# Reading a nanobody interface on a PadR domain

Target, a PadR transcription regulator N-terminal domain from the TACK group: MVEIVRSFLNTINTIIILWLLSVKPRHGYEIMKEIERLTGVSLNPGVVYPFLHRLEEEGFALSRRVKEKNKTRRCYFLTAEGKRLFNRLRSLFKKRLRVFAESLMYNSRSE

Starting nanobody (VHH): QVQLVESGGGLVQPGGSLRLSCAASGFFLENYIMAWFRQAPGKEREGVSWLVVINGRTTYVDSVKDRFTISRHNANNTVYLQMNMLKPEDTAIYYCAAIPLLLDYRRPGPEHYWGQGTQVTVSS

Predicted starting complex, target first:
């Protein structure tokens, strides 16, 4: 039970990060705030920023510096390859959730 | 929960080959990197090879590049490490690992899943 919940949360966080980057360029602080808003759980900056860096190293994301007020911040967005990764991961996860939900519904029906 | 069981280790002469297997099970393995790490006597556990499950991309440390091949069978979630042209310095306990995509995969971490390990000995 605990392990499957942890796997579920790791997957959701990964999908949310990729989804946010697919919509528009984002800096890491914004990503962390959106994750907390959507899930109710904070994600550590020590997880988010290294992940963004790896996405860029692997060709799934690009970054650019953006001036906001008196700061320059690095914002990330998905490449075409990154969007394909996102869509594939999301699609397979959705299928897995449907099977899981059907299992829960079966037990409820047999009540 | 991710469960990993390694097999295929043994004793082999320099220049020989072995194929390691890792049977994996878990809720959504597509969100993982499957990896092989090794630990030689007196040394820290070090990464050897990585396979990103969702897209099949592979990477290797330089010392094993072109000699080792990591692969996966889609149907049964088994990951292999084909080790060719083995050298005495490849002697180690080899561990299968599963690492969520979101986490750092190059070094061992507390949220990584590990098998029990399998001994590979390369000796003349």
């Amino acid at each position: 039970m605990v392990e499957i919940v942890r796997s579920f949360l790791n997957t959701i966080n990964t999908i949310i990060i990729l989804w946010l980057l697919s919509v528009k360029p984002r800096h890491g602080y914004e990503i962390m705030k959106e994750i907390e808003r959507l899930t109710g759980v904070s994600l550590n900056p020590g997880v988010v920023y290294p992940f963004l860096h790896r996405l860029e190293e692997e060709g799934f994301a690009l970054s650019r510096r953006v001036k906001e007020k008196n700061k320059t911040r690095r914002c990330y967005f998905l490449t075409a390859e990154g969007k394909r990764l996102f869509n594939r991961l999301r699609s397979l996860f959705k299928k897995r959730l449907r099977v899981f939900a059907e299992s829960l519904m079966y037990n409820s029906r047999s009540e | 929960q991710v469960q990993l069981v390694e097999s295929g280790g043994g004793l082999v002469q320099p220049g020989g080959s072995l194929r390691l297997s890792c049977a994996a099970s878990g809720f959504f393995l597509e969100n993982y990197i499957m990896a092989w790490f090794r630990q030689a006597p007196g040394k820290e556990r070090e990464g050897v090879s990585w396979l990103v499950v969702i897209n099949g991309r592979t990477t290797y440390v330089d010392s094993v590049k072109d000699r080792f091949t990591i692969s996966r069978h889609n149907a049964n979630n088994t990951v292999y490490l084909q080790m060719n042209m083995l050298k005495p310095e490849d002697t180690a306990i080899y561990y299968c690992a599963a690492i969520p995509l979101l986490l750092d995969y190059r070094r061992p971490g507390p949220e990584h899943y590990w098998g029990q390990g399998t001994q590979v000995t390369v000796s003349s």

The site is mostly helical, drawing on target residues within E3–I17, V47–E58 and L85–R96, plus loop residues L43 and F60. Numbering is sequential along each chain, not by an antibody scheme.

No experiment stands behind these structures or outcomes; all are predictions. Each step makes replacements in the nanobody and compares the result with the parent sequence, the best design so far.

## Step 1. Position 27

Q: Is the F27I variant likely to gain or lose affinity for the target?

A: Likely to lose a great deal. In CDR1, F27 rests against target R96 and hydrogen-bonds to it through the backbone. The variant yields no reliable complex, suggesting that a short, branched side chain cannot replace the flat ring. The parent stays.

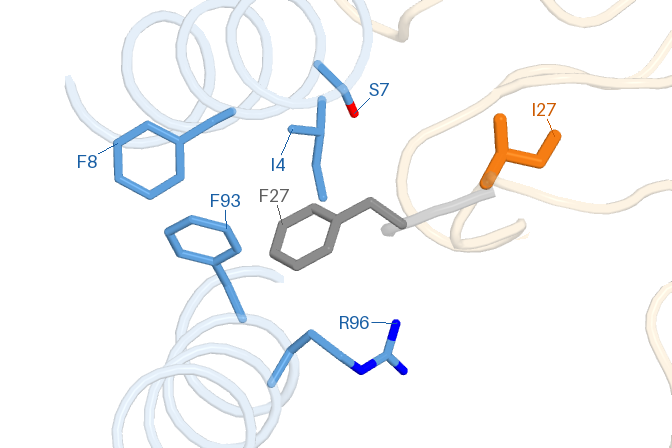
F27I overlaid on the parent's pose near target F8, F93 and R96, with the old side chain gray, the new one orange and target residues blue. The close-ups each come from a single predicted structure, whose polar contacts are dashed; the text counts only contacts that most of the models share.

## Step 2. Position 28

Q: Does F28R improve or worsen predicted binding?

A: It worsens it sharply. F28 of CDR1 nestles among target T11, L89, L92, F93 and R96. Arginine would bring a positive charge into this mostly greasy patch, beside another arginine, which probably explains why no dependable pose emerges. F28 is kept.

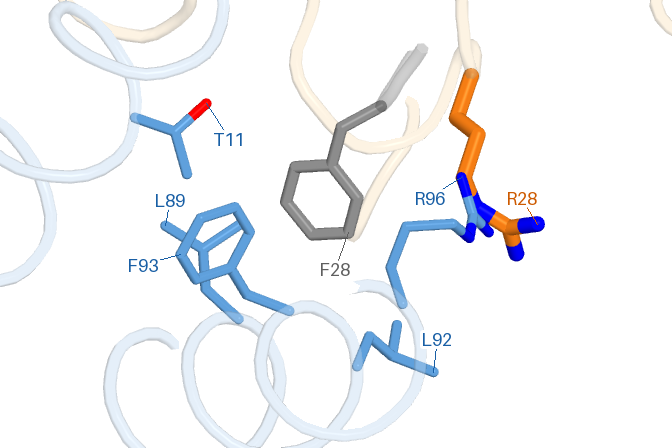
F28R overlaid on the parent's pose among target T11, L89, L92, F93 and R96.

## Step 3. Positions 101 and 105

Q: What is the verdict on L101G with Y105W: help, hindrance or neither?

A: A major predicted hindrance. Both CDR3 residues meet target R54, L101 by a backbone hydrogen bond and Y105 by lying against it. Glycine may loosen the loop and tryptophan may crowd it, but the variant's placement is uncertain and the effects cannot be separated. Neither is kept.

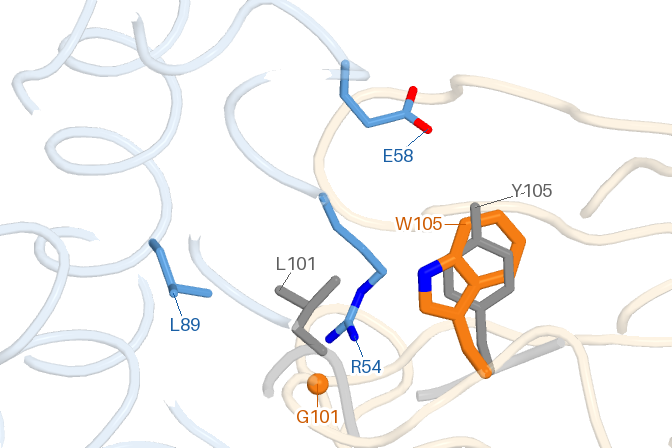
L101G and Y105W overlaid on the parent's pose, with target R54, E58 and L89.

## Step 4. Positions 57 and 105

Q: Would one expect R57S with Y105L to bind less well than the parent sequence?

A: Yes, much weaker binding is predicted. R57 in CDR2 forms a salt bridge with target E58, which short, neutral serine cannot do. Leucine also removes the ring beside target R54. Either loss could explain the lack of a credible pose, and both replacements are dropped.

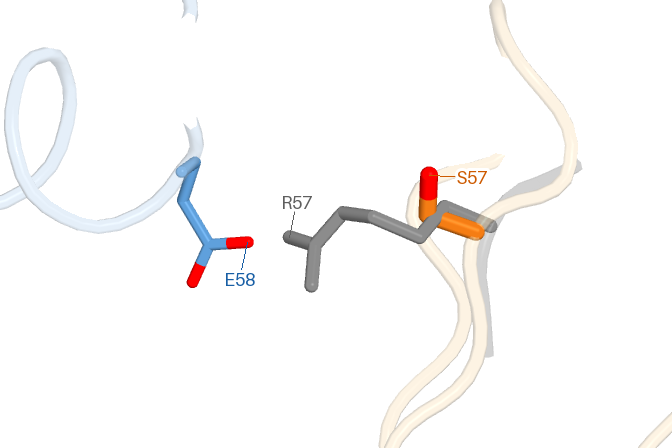
R57S overlaid on the parent's pose beside target E58.

## Step 5. Positions 32 and 105

Q: Is Y32W with Y105L likely to gain or lose affinity?

A: Likely to lose heavily. Y32 in CDR1 hydrogen-bonds to target S7, and tryptophan is bulkier and lacks its hydroxyl. Y105L again removes the ring at target R54. No clear pose results, neither replacement can be singled out, and both tyrosines stay.

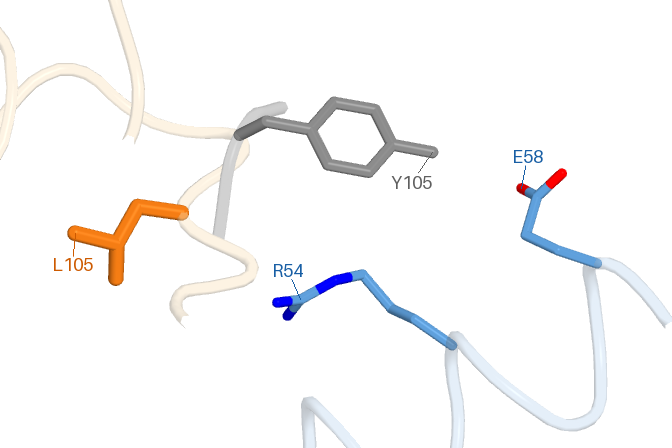
Y105L overlaid on the parent's pose near target R54 and E58.

## Step 6. Positions 102 and 105

Q: Do L102K and Y105E together improve or worsen modelled binding?

A: They worsen it greatly. L102 in CDR3 sits against target L43, V47 and F51, a nonpolar surface ill suited to lysine. Glutamate at 105 might pair with target R54, but no trustworthy complex supports that idea. The pair is set aside.

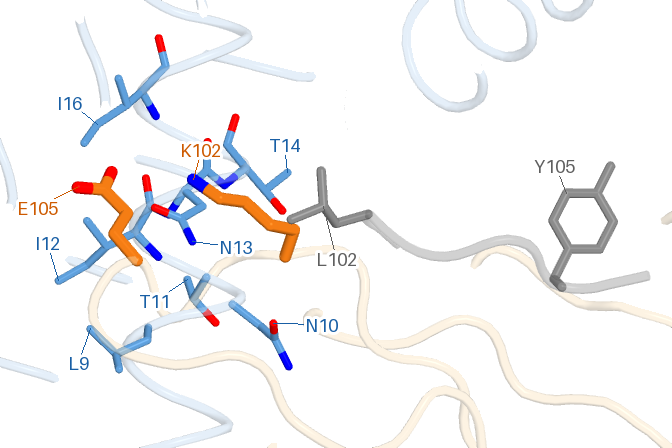
L102K and Y105E overlaid on the parent's pose, with target N10, N13 and T14.

## Step 7. Position 54

Q: Is I54L a help, a hindrance or neither?

A: A predicted help. This CDR2 residue touches target L85, R88 and L89 both before and after, keeping its backbone hydrogen bond to R88. The unchanged contacts do not explain the gain, though leucine's branch, one carbon further out, may fit more comfortably. I54L joins the parent sequence.

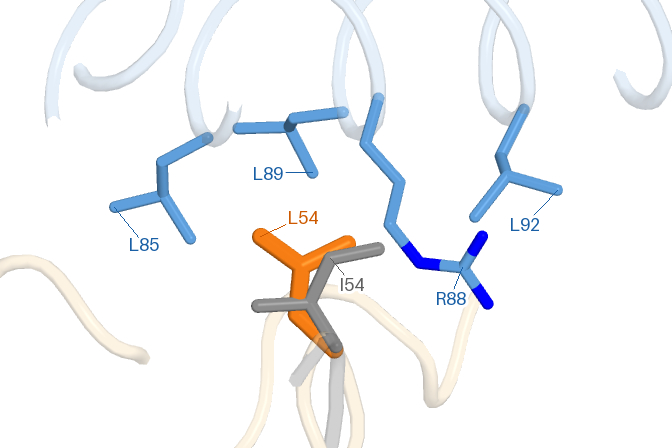
I54L beside target L85, R88, L89 and L92.

## Step 8. Position 30

Q: Is the E30F variant predicted to bind less well than the parent sequence?

A: Yes, far weaker binding is predicted. E30 in CDR1 touches target L92 and forms a salt bridge with R96. A ring might suit the leucine, but it gives up the charge pairing, plausibly the reason the variant finds no secure pose. E30 remains.

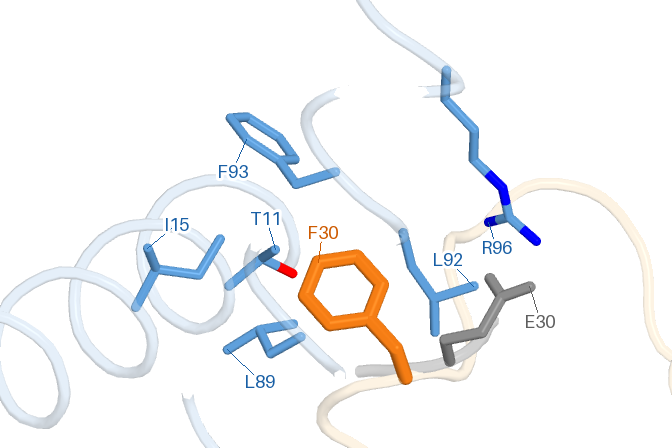
E30F near target L89, L92, F93 and R96.

## Step 9. Position 113

Q: Is Y113H likely to gain or lose affinity?

A: Likely neither; affinity probably holds. Y113 in CDR3 only grazes target E3 in this model, and histidine makes no consistent contact. The nanobody's Q1 also loses touch with E3, so these edge contacts seem to matter little. With no clear gain, the parent stays.

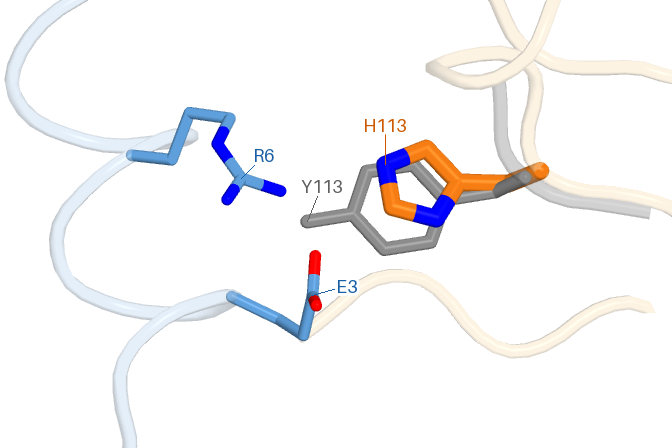
Y113H near target E3 and R6.

## Step 10. Position 31

Q: Does N31D improve or worsen predicted binding?

A: It worsens it markedly. N31 in CDR1 lies against target T11 and hydrogen-bonds to it. Aspartate is nearly the same shape, but adds a charge and cannot donate a side-chain hydrogen bond. Either difference could be why no convincing pose appears. N31 is retained.

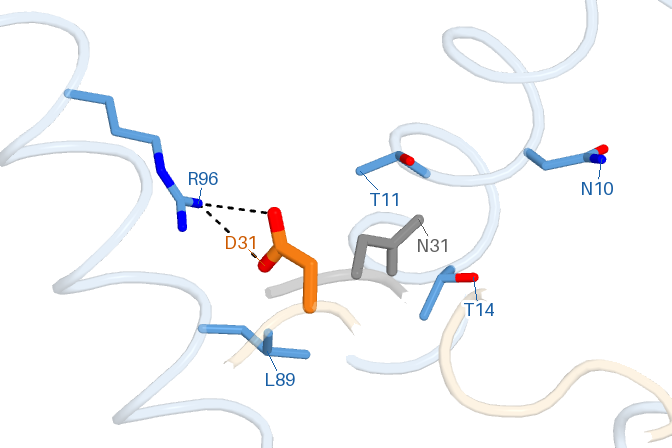
N31D with target N10, T11 and T14.

## Step 11. Positions 30 and 102

Q: What is the verdict on E30F with L102I?

A: A large predicted hindrance. The salt bridge to target R96 is removed, while the side chain facing target L43, V47 and F51 changes shape. The complex cannot be placed reliably, but E30F did that alone, so little is learned about L102I. The parent stands.

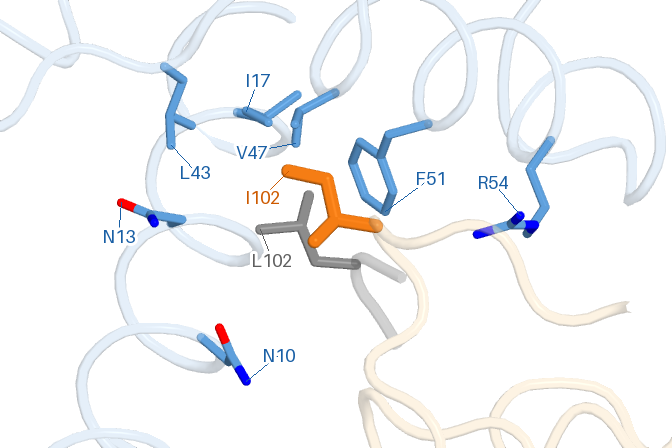
L102I among target N13, L43, V47, F51 and R54.

## Step 12. Position 102

Q: Would one expect L102F to bind less well than the parent sequence?

A: Yes, much less well in the prediction. Phenylalanine is nonpolar like leucine, yet the variant settles on no dependable pose. The space beside target V47 and F51 may be too tight for a ring, which could also disturb the backbone bond to R54. It is dropped.

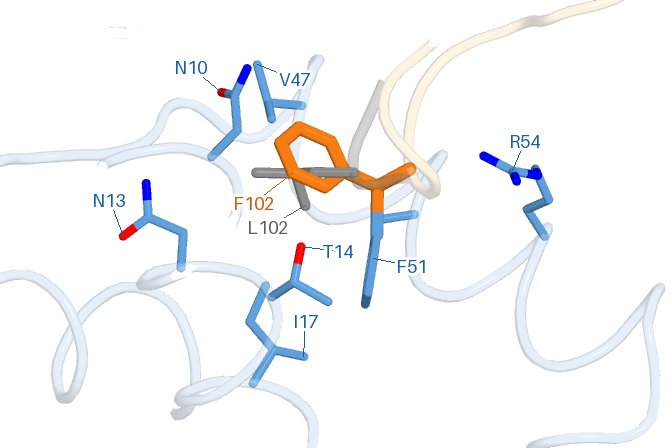
L102F among target N13, I17, V47, F51 and R54.

## Step 13. Positions 30 and 101

Q: Is E30F with L101F likely to gain or lose affinity?

A: Likely to lose a lot. E30's pairing with target R96 is removed again, and a ring goes in where L101's backbone bonds to target R54. E30F alone could account for the unresolved pose, leaving L101F's effect unknown. Neither carries forward.

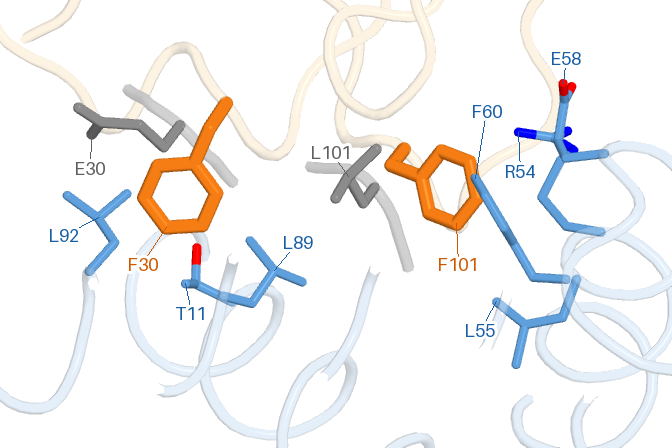
L101F and E30F with target T11, R54, E58, L89 and L92.

## Step 14. Positions 102 and 103

Q: Do L102I and L103Y together improve or worsen modelled binding?

A: They improve it. I102 keeps target V47 and F51 and trades L43 for N13, losing its backbone bond to R54. Y103 preserves leucine's contact with V47 and its own backbone bond to R54, and adds packing and a hydrogen bond with N10. Elsewhere, F27's backbone bond to target R96 disappears.

Tyrosine plausibly suits a spot with both nonpolar and polar neighbours, but this step cannot divide the credit. Both replacements enter the parent sequence.

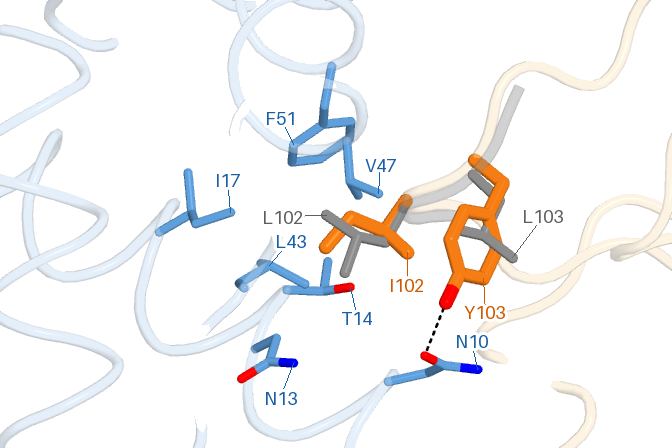
L102I and L103Y with target N10, N13, L43, V47 and F51.

## Step 15. Positions 100 and 103

Q: Is P100M with Y103Q a help, a hindrance or neither?

A: A severe predicted hindrance. P100 and Y103 both touch target N10 from CDR3. Methionine removes proline's backbone constraint and glutamine removes the ring, and either might account for the lack of a firm pose. The parent is unchanged.

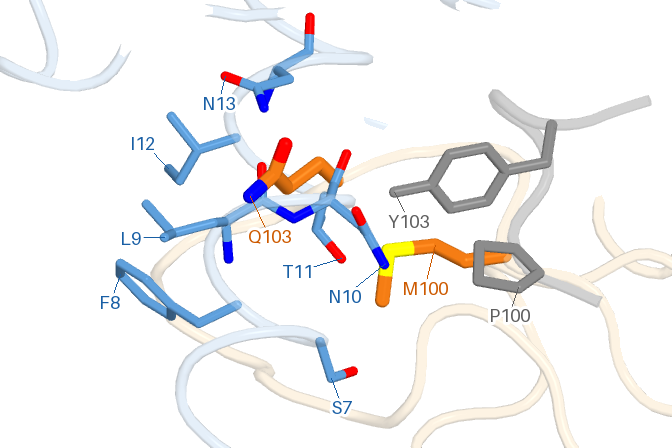
Y103Q and P100M overlaid on the parent's pose, with target S7, N10, T11 and N13.

## Step 16. Positions 31 and 101

Q: Is N31R with L101Y predicted to bind less well than the parent sequence?

A: Yes, a steep drop is predicted. Arginine puts a long, charged side chain where N31 bonds to target T11, and tyrosine adds bulk by the backbone bond to target R54. With no reliable pose, the cause stays unassigned. Both are discarded.

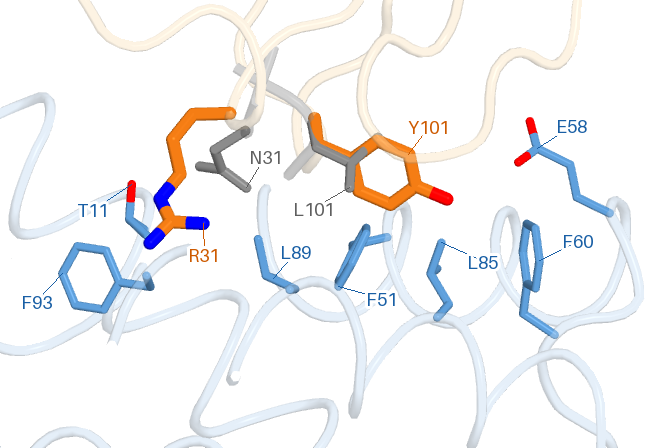
N31R and L101Y overlaid on the parent's pose, with target T11, F51, E58 and L89.

## Step 17. Positions 103 and 104

Q: Is Y103N with D104K likely to gain or lose affinity?

A: Likely to lose substantially. Asparagine may be too short to span target N10 and V47. D104 in CDR3 only brushes target R54, but lysine would place like charges close together. No credible complex separates these possibilities, and the parent stays.

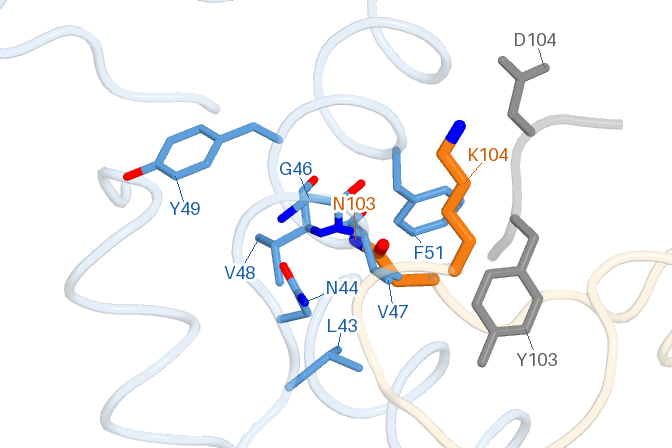
Y103N and D104K overlaid on the parent's pose, with target L43, V47 and F51.

## Step 18. Position 103

Q: Does Y103Q alone improve or worsen predicted binding?

A: It worsens it. Glutamine keeps the backbone bond to target R54 but loses N10 and V47. The nanobody's N55 also leaves target L85, while F27 regains its backbone bond to R96. Polarity alone seems unable to replace tyrosine, which is kept. The larger drop in step 15 suggests that P100M did additional harm.

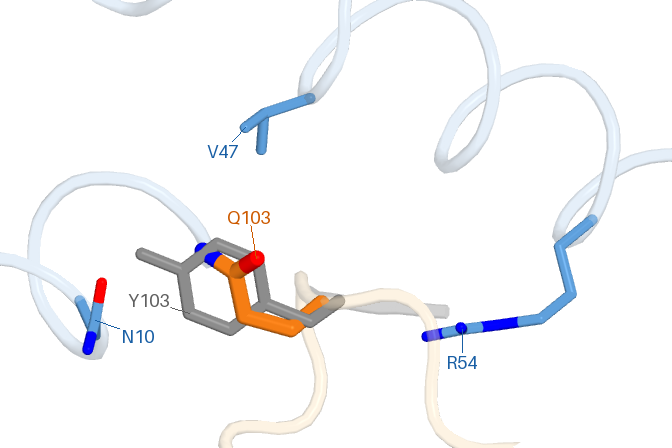
Y103Q with target N10, V47 and R54.

## Step 19. Position 100

Q: What is the verdict on P100T?

A: A strong predicted hindrance. P100 rests against target N10, and the threonine variant has no well-defined pose. As with methionine, the loop may miss proline's rigidity, which could position the residues that follow. P100 stays.

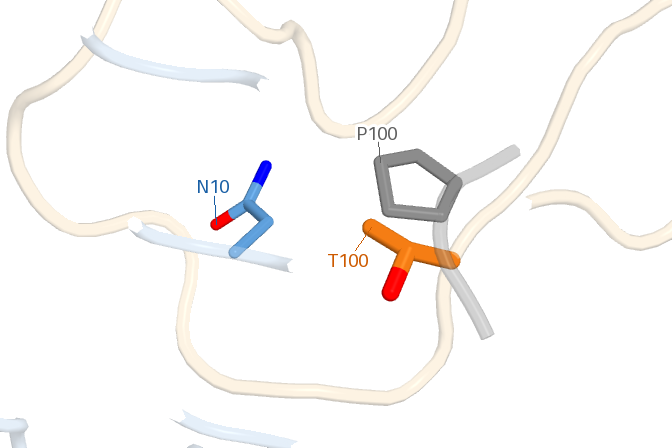
P100T overlaid on the parent's pose beside target N10.

## The resulting design

The best design comes from step 14 and carries I54L, L102I and L103Y. It is predicted to bind far better than the start, with a confidently modelled interface.

Final sequence: QVQLVESGGGLVQPGGSLRLSCAASGFFLENYIMAWFRQAPGKEREGVSWLVVLNGRTTYVDSVKDRFTISRHNANNTVYLQMNMLKPEDTAIYYCAAIPLIYDYRRPGPEHYWGQGTQVTVSS

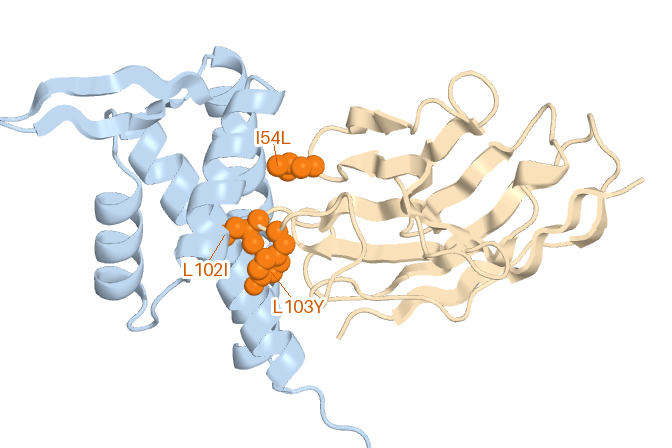
The final complex, target pale blue and nanobody pale orange, with side chains that differ from the start as orange spheres.

## What this target wants

In CDR1, the predictions favor aromatic rings at F27 and F28 against the target patch around F93, acidic E30 opposite target R96, and neutral N31 bonding to target T11. In CDR2, they favor leucine over isoleucine at 54, against target L85, R88 and L89.

In CDR3, they favor proline at 100, a medium-sized aliphatic residue at 102 against target V47 and F51, and tyrosine at 103 reaching target N10 and V47. The backbones of 101 and 103 hold target R54.

The nanobody's Y32 bonds to target S7, R57 pairs with target E58, and Y105 meets target R54 and E58. These seem worth keeping, though they are only ever replaced alongside other residues. Position 113 tolerates histidine, even though Y113 bonds to target E3 and R6 in the final model.

The predictions argue against charge at 28 or 31, a ring at 30 or 102, and giving up the ring at 27 or 103 or the proline at 100.